# Nanobody mutations against an AsnC family regulator

An arginine on a β-strand, close to a phenylalanine-bearing loop and a helix, marked the site on this target, an AsnC family transcriptional regulator from Paracoccaceae. All structures and binding effects described here came from computation, not experiment.

Target sequence: MNCVFVQFRCTPGKTYEVATAIYDREIVSELFSTSGDWDLIAKIYIPSDADVGHYLSEKLFDIPDIVRTLTTMTFKAF

Starting nanobody: EVQLVESGGGLVQAGGSLRLSCAASGFSLSTSYVYWYRQAPGKEREWVAAISVGGTTYYADSVKGRFTISRDNSKNTVYLQMNSLKPEDTAVYYCNVEDLGPGGESDHYWGQGTQVTVSS

Predicted complex (target, then binder):
Amino acid sequence: MNCVFVQFRCTPGKTYEVATAIYDREIVSELFSTSGDWDLIAKIYIPSDADVGHYLSEKLFDIPDIVRTLTTMTFKAF
Amino acid sequence: EVQLVESGGGLVQAGGSLRLSCAASGFSLSTSYVYWYRQAPGKEREWVAAISVGGTTYYADSVKGRFTISRDNSKNTVYLQMNSLKPEDTAVYYCNVEDLGPGGESDHYWGQGTQVTVSS
């Protein structure tokens, strides 16, 4: 499993609905609302043999009201 | 100013073919993952096919061997060739684009959908 972080900007007023849909997909280990330009951040473990872009799109990005994302790959946990 | 427009839907008899188009304006599909989804009445939206930036194609099991996704960057358009159509392929088909940006950022766009109806 590889760890990635995904930040989401949602359609204004839709953050709660998007967060609920993300949580219900049962692939996030942690999900938080955030201040600033992004509305949510998720910590996600991805199968090591998966294409990260395709995996995220198949599992999450069909959720309506996700407008922009930022995917951050990680290398080492401390 | 960004638009995705699906076209090519219609009524067709079982065993027939249709080609759907997803034409983009306001950005380039050459840096995008493009997906086709469909939603039948009373059912959840389901993924159908995808094409990566590098041209790798993916298909749902229910359409493998019958549907082909392709991209024409000169026309900024993605196609879904649907052959051997069945009544269960009847749905609204949606184009969905993840436009890759620098640093791992992506913009997400949806088209309005195009109706495909397959009669027996």

Each round mutated the parent sequence, the best design up to that point. Mutations were always in the nanobody, and numbering is sequential along each chain.

## Round 1: Tyr58→Phe and Gly103→Tyr

Tyr58 in CDR2 rested against target His54, while Gly103 in CDR3 grazed target Leu70 and Thr71. The double mutant ranked level with the parent sequence and was not kept. Both new residues had the same partners, suggesting that the Tyr58 hydroxyl added little.

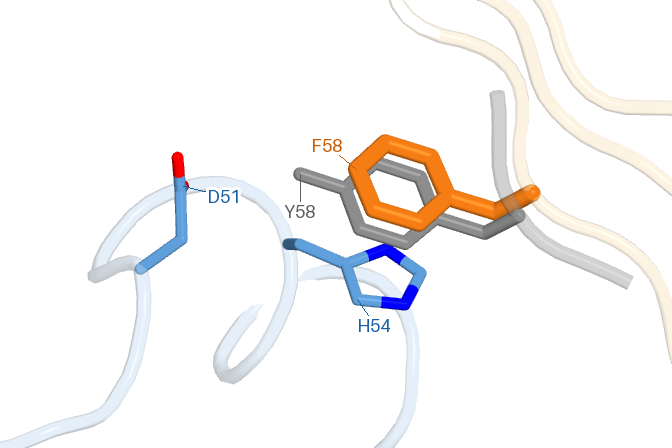
Tyr58→Phe near target Asp51 and His54, with the old side chain gray, the new one orange and target residues blue. Throughout, dashed lines are the polar contacts of just the one model drawn; the text follows the consensus of the predictions, so the two can differ.

## Round 2: Glu105→Phe and Asp107→Gln

Both CDR3 acids formed salt bridges with target Arg68. Replacing them ranked far lower. No reliable binding pose emerged, perhaps because neither position could now balance the arginine's charge.

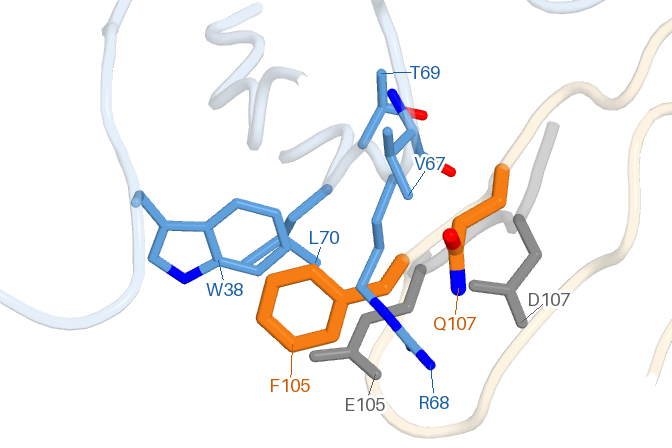
Glu105→Phe and Asp107→Gln, overlaid on the parent pose near target Trp38, Arg68 and Leu70.

## Round 3: Glu98→Asp and Glu105→Ile

In CDR3, Glu98 hydrogen-bonded to target Ser57 and touched Phe61; Glu105 paired with target Arg68 and touched Leu70. This variant ranked higher and became the parent sequence.

Asp98 kept the same partners with a shorter side chain, and Ile105 lay against target Trp38, Arg68 and Leu70, whose nonpolar parts plausibly suited it. Binder Tyr33 settled onto target Asp51, Gly53 and His54, while binder Trp47 left His54. Neither mutation could be credited alone.

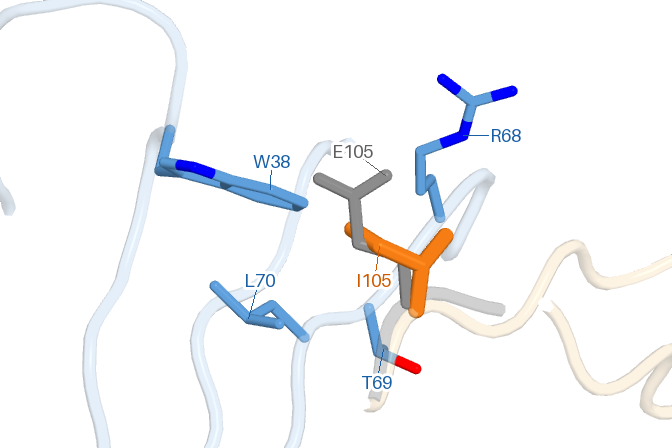
Glu105→Ile among target Trp38, Arg68, Thr69 and Leu70.

## Round 4: Asn96→Asp and Ser106→Ala

Asn96 in CDR3 brushed target Phe61, and Ser106 paired backbone to backbone with target Thr69. Together the mutations ranked lower. Ala106 kept the pairing, but Asp96 had no lasting contact, and binder Tyr33 and Tyr35 lost contacts with target His54. That loss may have outweighed new hydrogen bonds to the helix backbone.

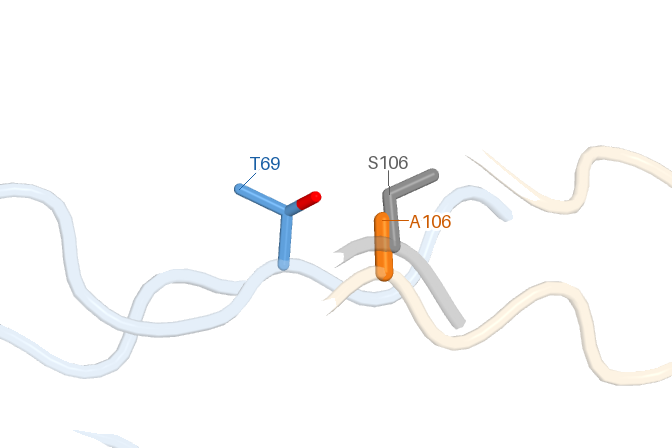
Ser106→Ala beside target Thr69.

## Round 5: Val53→Ser

Val53 in CDR2 had no consistent target contact. Serine ranked lower. It did not engage the target either, and mixed changes elsewhere, including binder Ile105 leaving target Trp38, gave no clear explanation.

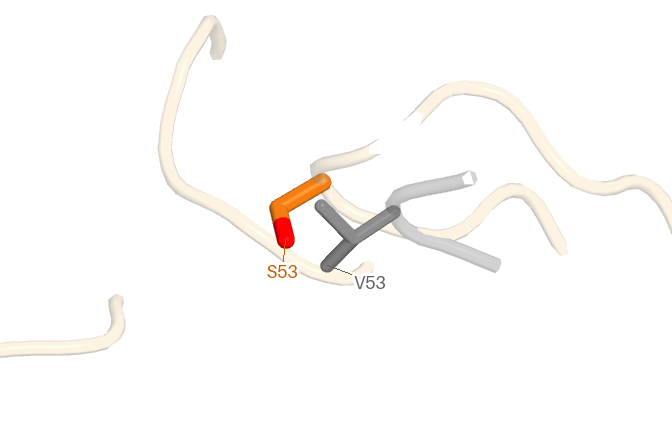
Val53→Ser, with no target residue near enough to show.

## Round 6: Asp107→Glu

This mutation lengthened the acid paired with target Arg68 by a methylene group. The design ranked far lower. Glu107 retained the salt bridge and leaned on the arginine, while binder Ile105 lost target Trp38. Charge alone was apparently insufficient; aspartate's shorter reach may have fitted better.

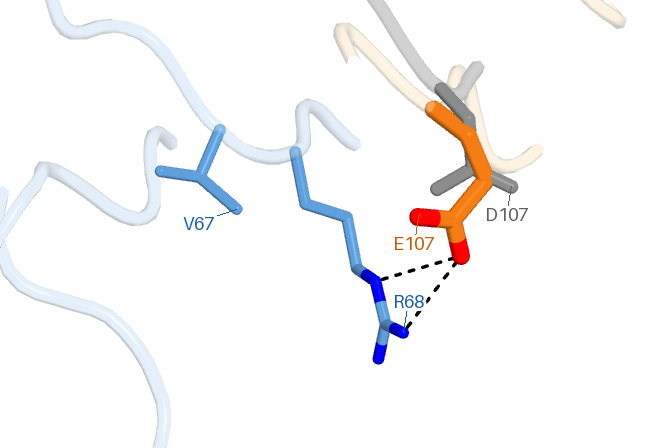
Asp107→Glu beside target Val67 and Arg68.

## Round 7: Gly104→Arg and Asp107→Leu

Gly104 in CDR3 shared a backbone hydrogen bond with target Thr71, and Asp107 bridged to target Arg68. A far lower rank followed, and the complex could not be modelled with confidence. Removing the acid while adding positive charge near an arginine was a plausible cause.

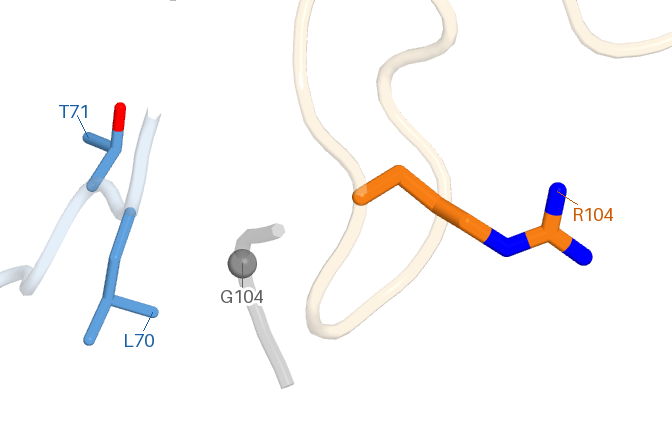
Gly104→Arg, overlaid on the parent pose near target Leu70 and Thr71.

## Round 8: Gly103→Leu

Gly103 only skimmed target Leu70 and Thr71. With leucine, the nanobody ranked much lower. Leu103 hardly reached Leu70, and binder Ile105 lost target Trp38. The loop may have been disturbed, but bulk alone was no explanation, since tyrosine had been tolerated in round 1, in a different background.

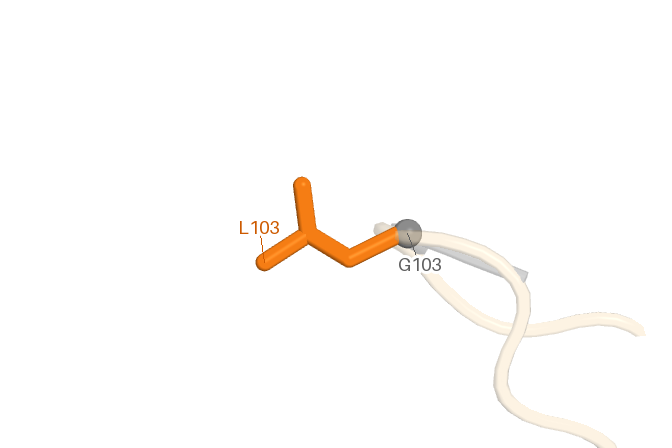
Gly103→Leu, with no target residue close enough to draw.

## Round 9: His108→Phe

His108 in CDR3 nestled among target Phe61, Ile66, Val67, Arg68 and Thr69, hydrogen-bonding to Thr69 and pairing with the Val67 backbone. Phenylalanine ranked far lower and yielded no dependable pose. Its ring lacks histidine's hydrogen-bonding nitrogens, which this partly polar niche probably needed.

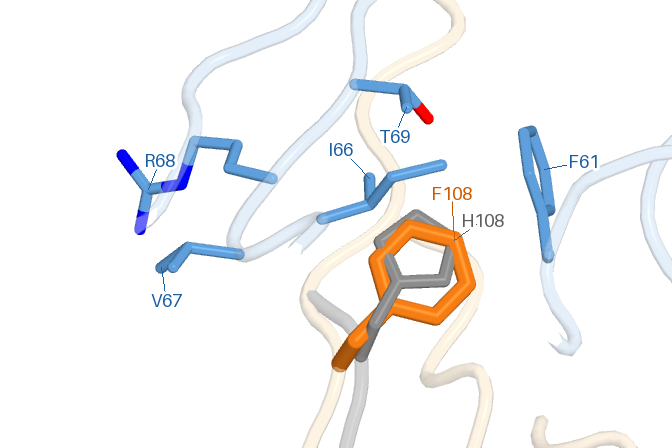
His108→Phe with target Phe61, Ile66, Val67, Arg68 and Thr69.

## Round 10: Gly104→Asn

Gly104 met target Thr71 through its backbone. The asparagine variant ranked lower. That bond survived, but binder Tyr35 lost its hydrogen bond to target His54, and Ile105 parted from target Trp38. Glycine's flexibility may have helped the loop lie along the strand.

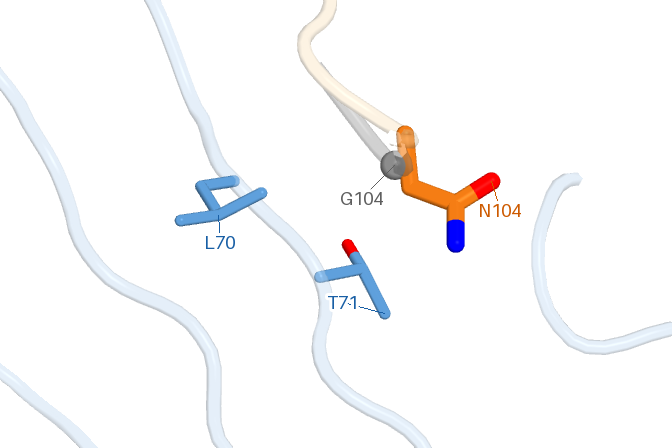
Gly104→Asn near target Leu70 and Thr71.

## Round 11: Asp98→Ser

Asp98 hydrogen-bonded to target Ser57 and lay against Phe61. Serine ranked higher and was carried forward with Ile105 in the new parent sequence.

Ser98 kept the hydrogen bond and gave up Phe61, while binder Tyr35 traded its bond to target Ser57 for one to the His54 backbone. A small neutral hydroxyl probably satisfied Ser57 without the cost of stripping water from a carboxylate.

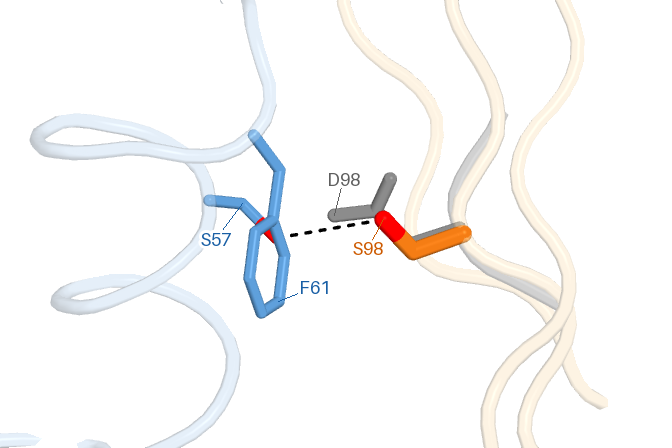
Asp98→Ser near target Ser57 and Phe61.

## Round 12: Tyr33→Phe and Tyr35→Pro

These CDR1 tyrosines covered the target helix, Tyr33 hydrogen-bonding to target Asp51 and Tyr35 to His54. The pair of mutations ranked far lower. Phe33 still lay on the helix and Pro35 touched target Ser57, but those hydrogen bonds vanished, as did the one from binder Ser98. Proline may also have strained the nanobody's backbone.

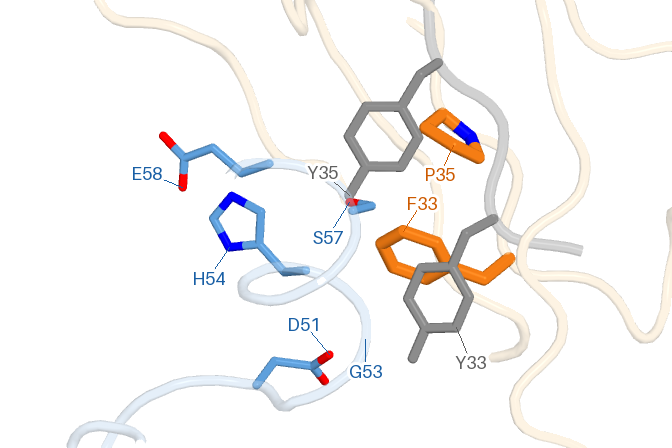
Tyr33→Phe and Tyr35→Pro facing target Asp51, Gly53, His54 and Ser57.

## Round 13: Gly101→Tyr

Gly101 in CDR3 had no stable contact with the target. Tyrosine there ranked far lower, with no trustworthy pose. Lost contacts could not explain this; the loop may have needed glycine to turn.

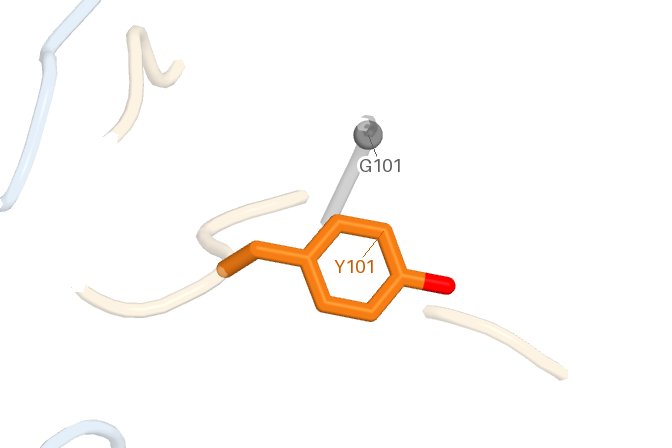
Gly101→Tyr, overlaid on the parent pose, with no target residue in drawing range.

## Round 14: Gly54→Asp and Asp107→Glu

Gly54 in CDR2 lacked a steady partner, whereas Asp107 paired with target Arg68. The result ranked lower. Glu107 kept the salt bridge, but Asp54 sat near the likewise negative target Asp51, against which binder Tyr33 no longer packed. Repulsion or the longer acid could have been responsible.

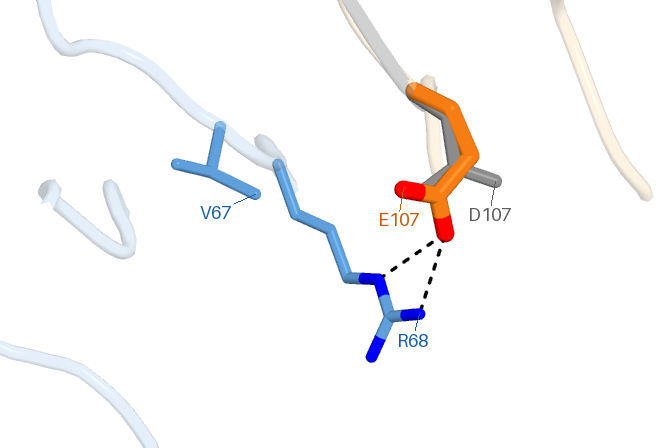
Asp107→Glu next to target Val67 and Arg68.

## Round 15: Tyr33→Ser and Ser98→Tyr

Tyr33 spanned target Asp51, Gly53 and His54, and Ser98 bonded to target Ser57. Swapping the residues ranked far lower. Ser33 lost hold of the target, and Tyr98 touched Phe61 instead of bonding to Ser57. The relocated ring apparently could not replace those interactions.

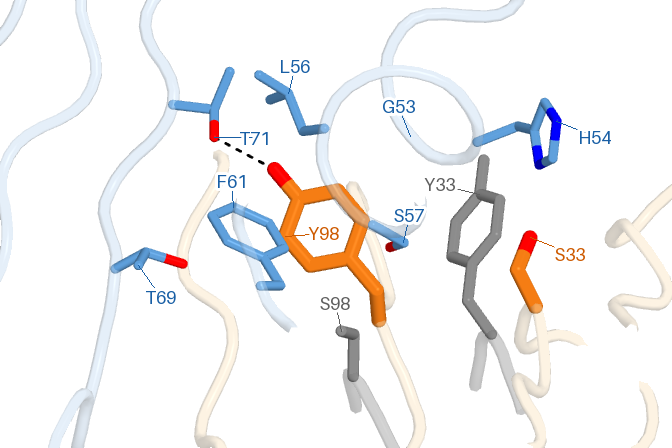
Ser98→Tyr and Tyr33→Ser near target Gly53, His54, Ser57 and Phe61.

## Round 16: Ser98→Gln and Asp99→Val

Ser98 hydrogen-bonded to target Ser57; its neighbor Asp99 had no persistent contact. This combination ranked lower. Gln98 kept the bond and reached target Phe61, while Val99 stayed unengaged. Binder Tyr35 reversed its round 11 switch, consistent with a preference for a short residue at 98, although Val99 may have contributed.

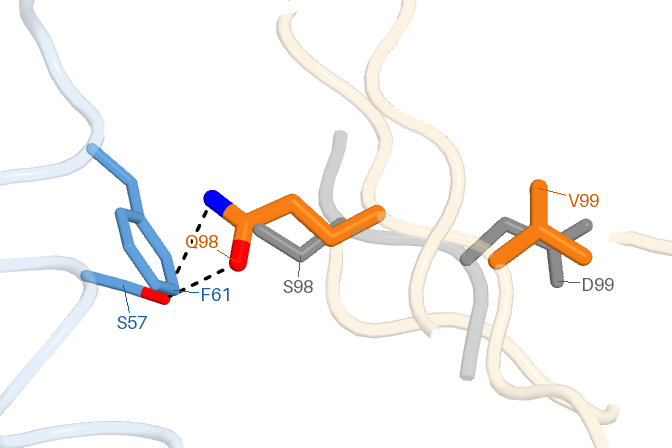
Ser98→Gln and Asp99→Val with target Ser57 and Phe61.

## Round 17: Asp107→Glu

The partner of target Arg68 was lengthened again, now as the only change to the Ser98 parent sequence. It ranked far lower. The salt bridge persisted, but binder Tyr33 came off target Gly53 and His54, suggesting that the longer acid shifted the nanobody's seating. The contacts did not explain why round 14 was milder.

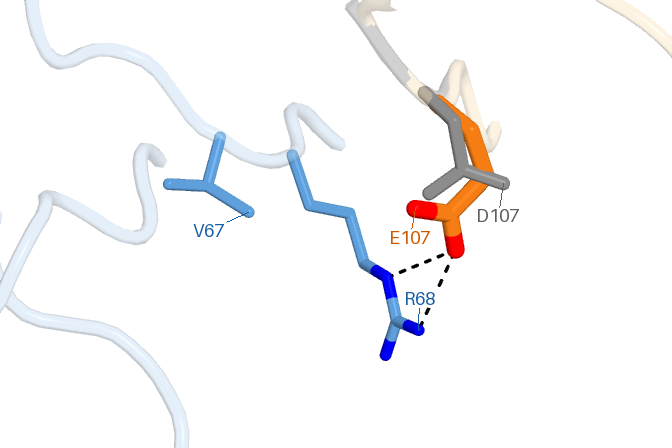
Asp107→Glu with target Val67 and Arg68.

## Round 18: Val53→Ser and Asp107→Glu

Val53 had no regular target partner, and Asp107 held target Arg68. Combined, the mutations ranked far lower. No pose was reliable enough to interpret, but each had also lowered the rank alone.

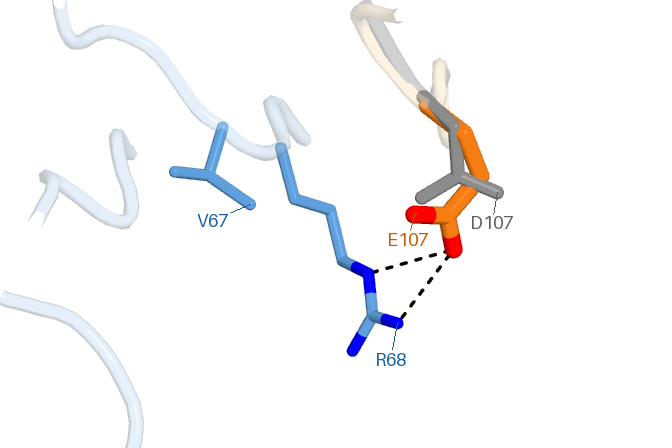
Asp107→Glu alongside target Val67 and Arg68.

## The resulting design: Glu98→Ser and Glu105→Ile

The best design, from round 11: EVQLVESGGGLVQAGGSLRLSCAASGFSLSTSYVYWYRQAPGKEREWVAAISVGGTTYYADSVKGRFTISRDNSKNTVYLQMNSLKPEDTAVYYCNVSDLGPGGISDHYWGQGTQVTVSS

It ranked far higher than the starting nanobody, and its interface was predicted with moderate confidence.

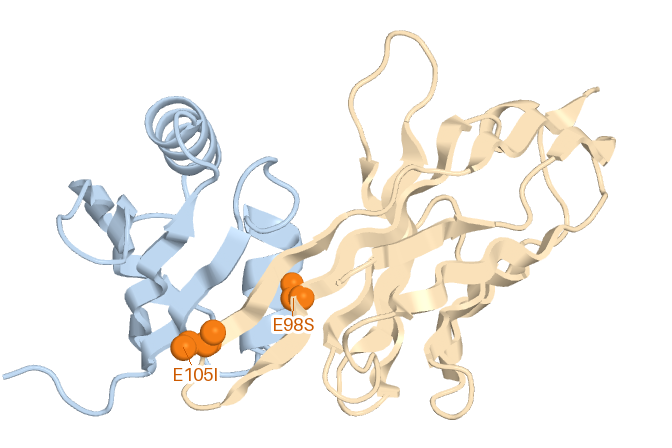
The whole complex, target pale blue and nanobody pale orange, with Ser98 and Ile105 as orange spheres.

## What this target wants from a binder

The predictions favored a CDR3 lying along the target strand, with binder positions 104, 106 and 108 pairing with the backbones of Thr71, Thr69 and Val67. They favored the short acid Asp107 against target Arg68 and the polar ring of His108 beside target Thr69. Nonpolar Ile105 appeared to suit target Leu70, though it was never tested alone.

At the helix, the predictions favored binder Tyr33 and Tyr35, offering rings and hydroxyls to target Asp51 and His54, and a small neutral Ser98 for target Ser57.

They disfavored lengthening or neutralizing binder Asp107, phenylalanine at 108, leucine at 103, serine at 53, and the replacements tried for Gly101 and Gly104. An added acid near target Asp51 was also suspect. Even positions with little or no target contact mattered to predicted binding.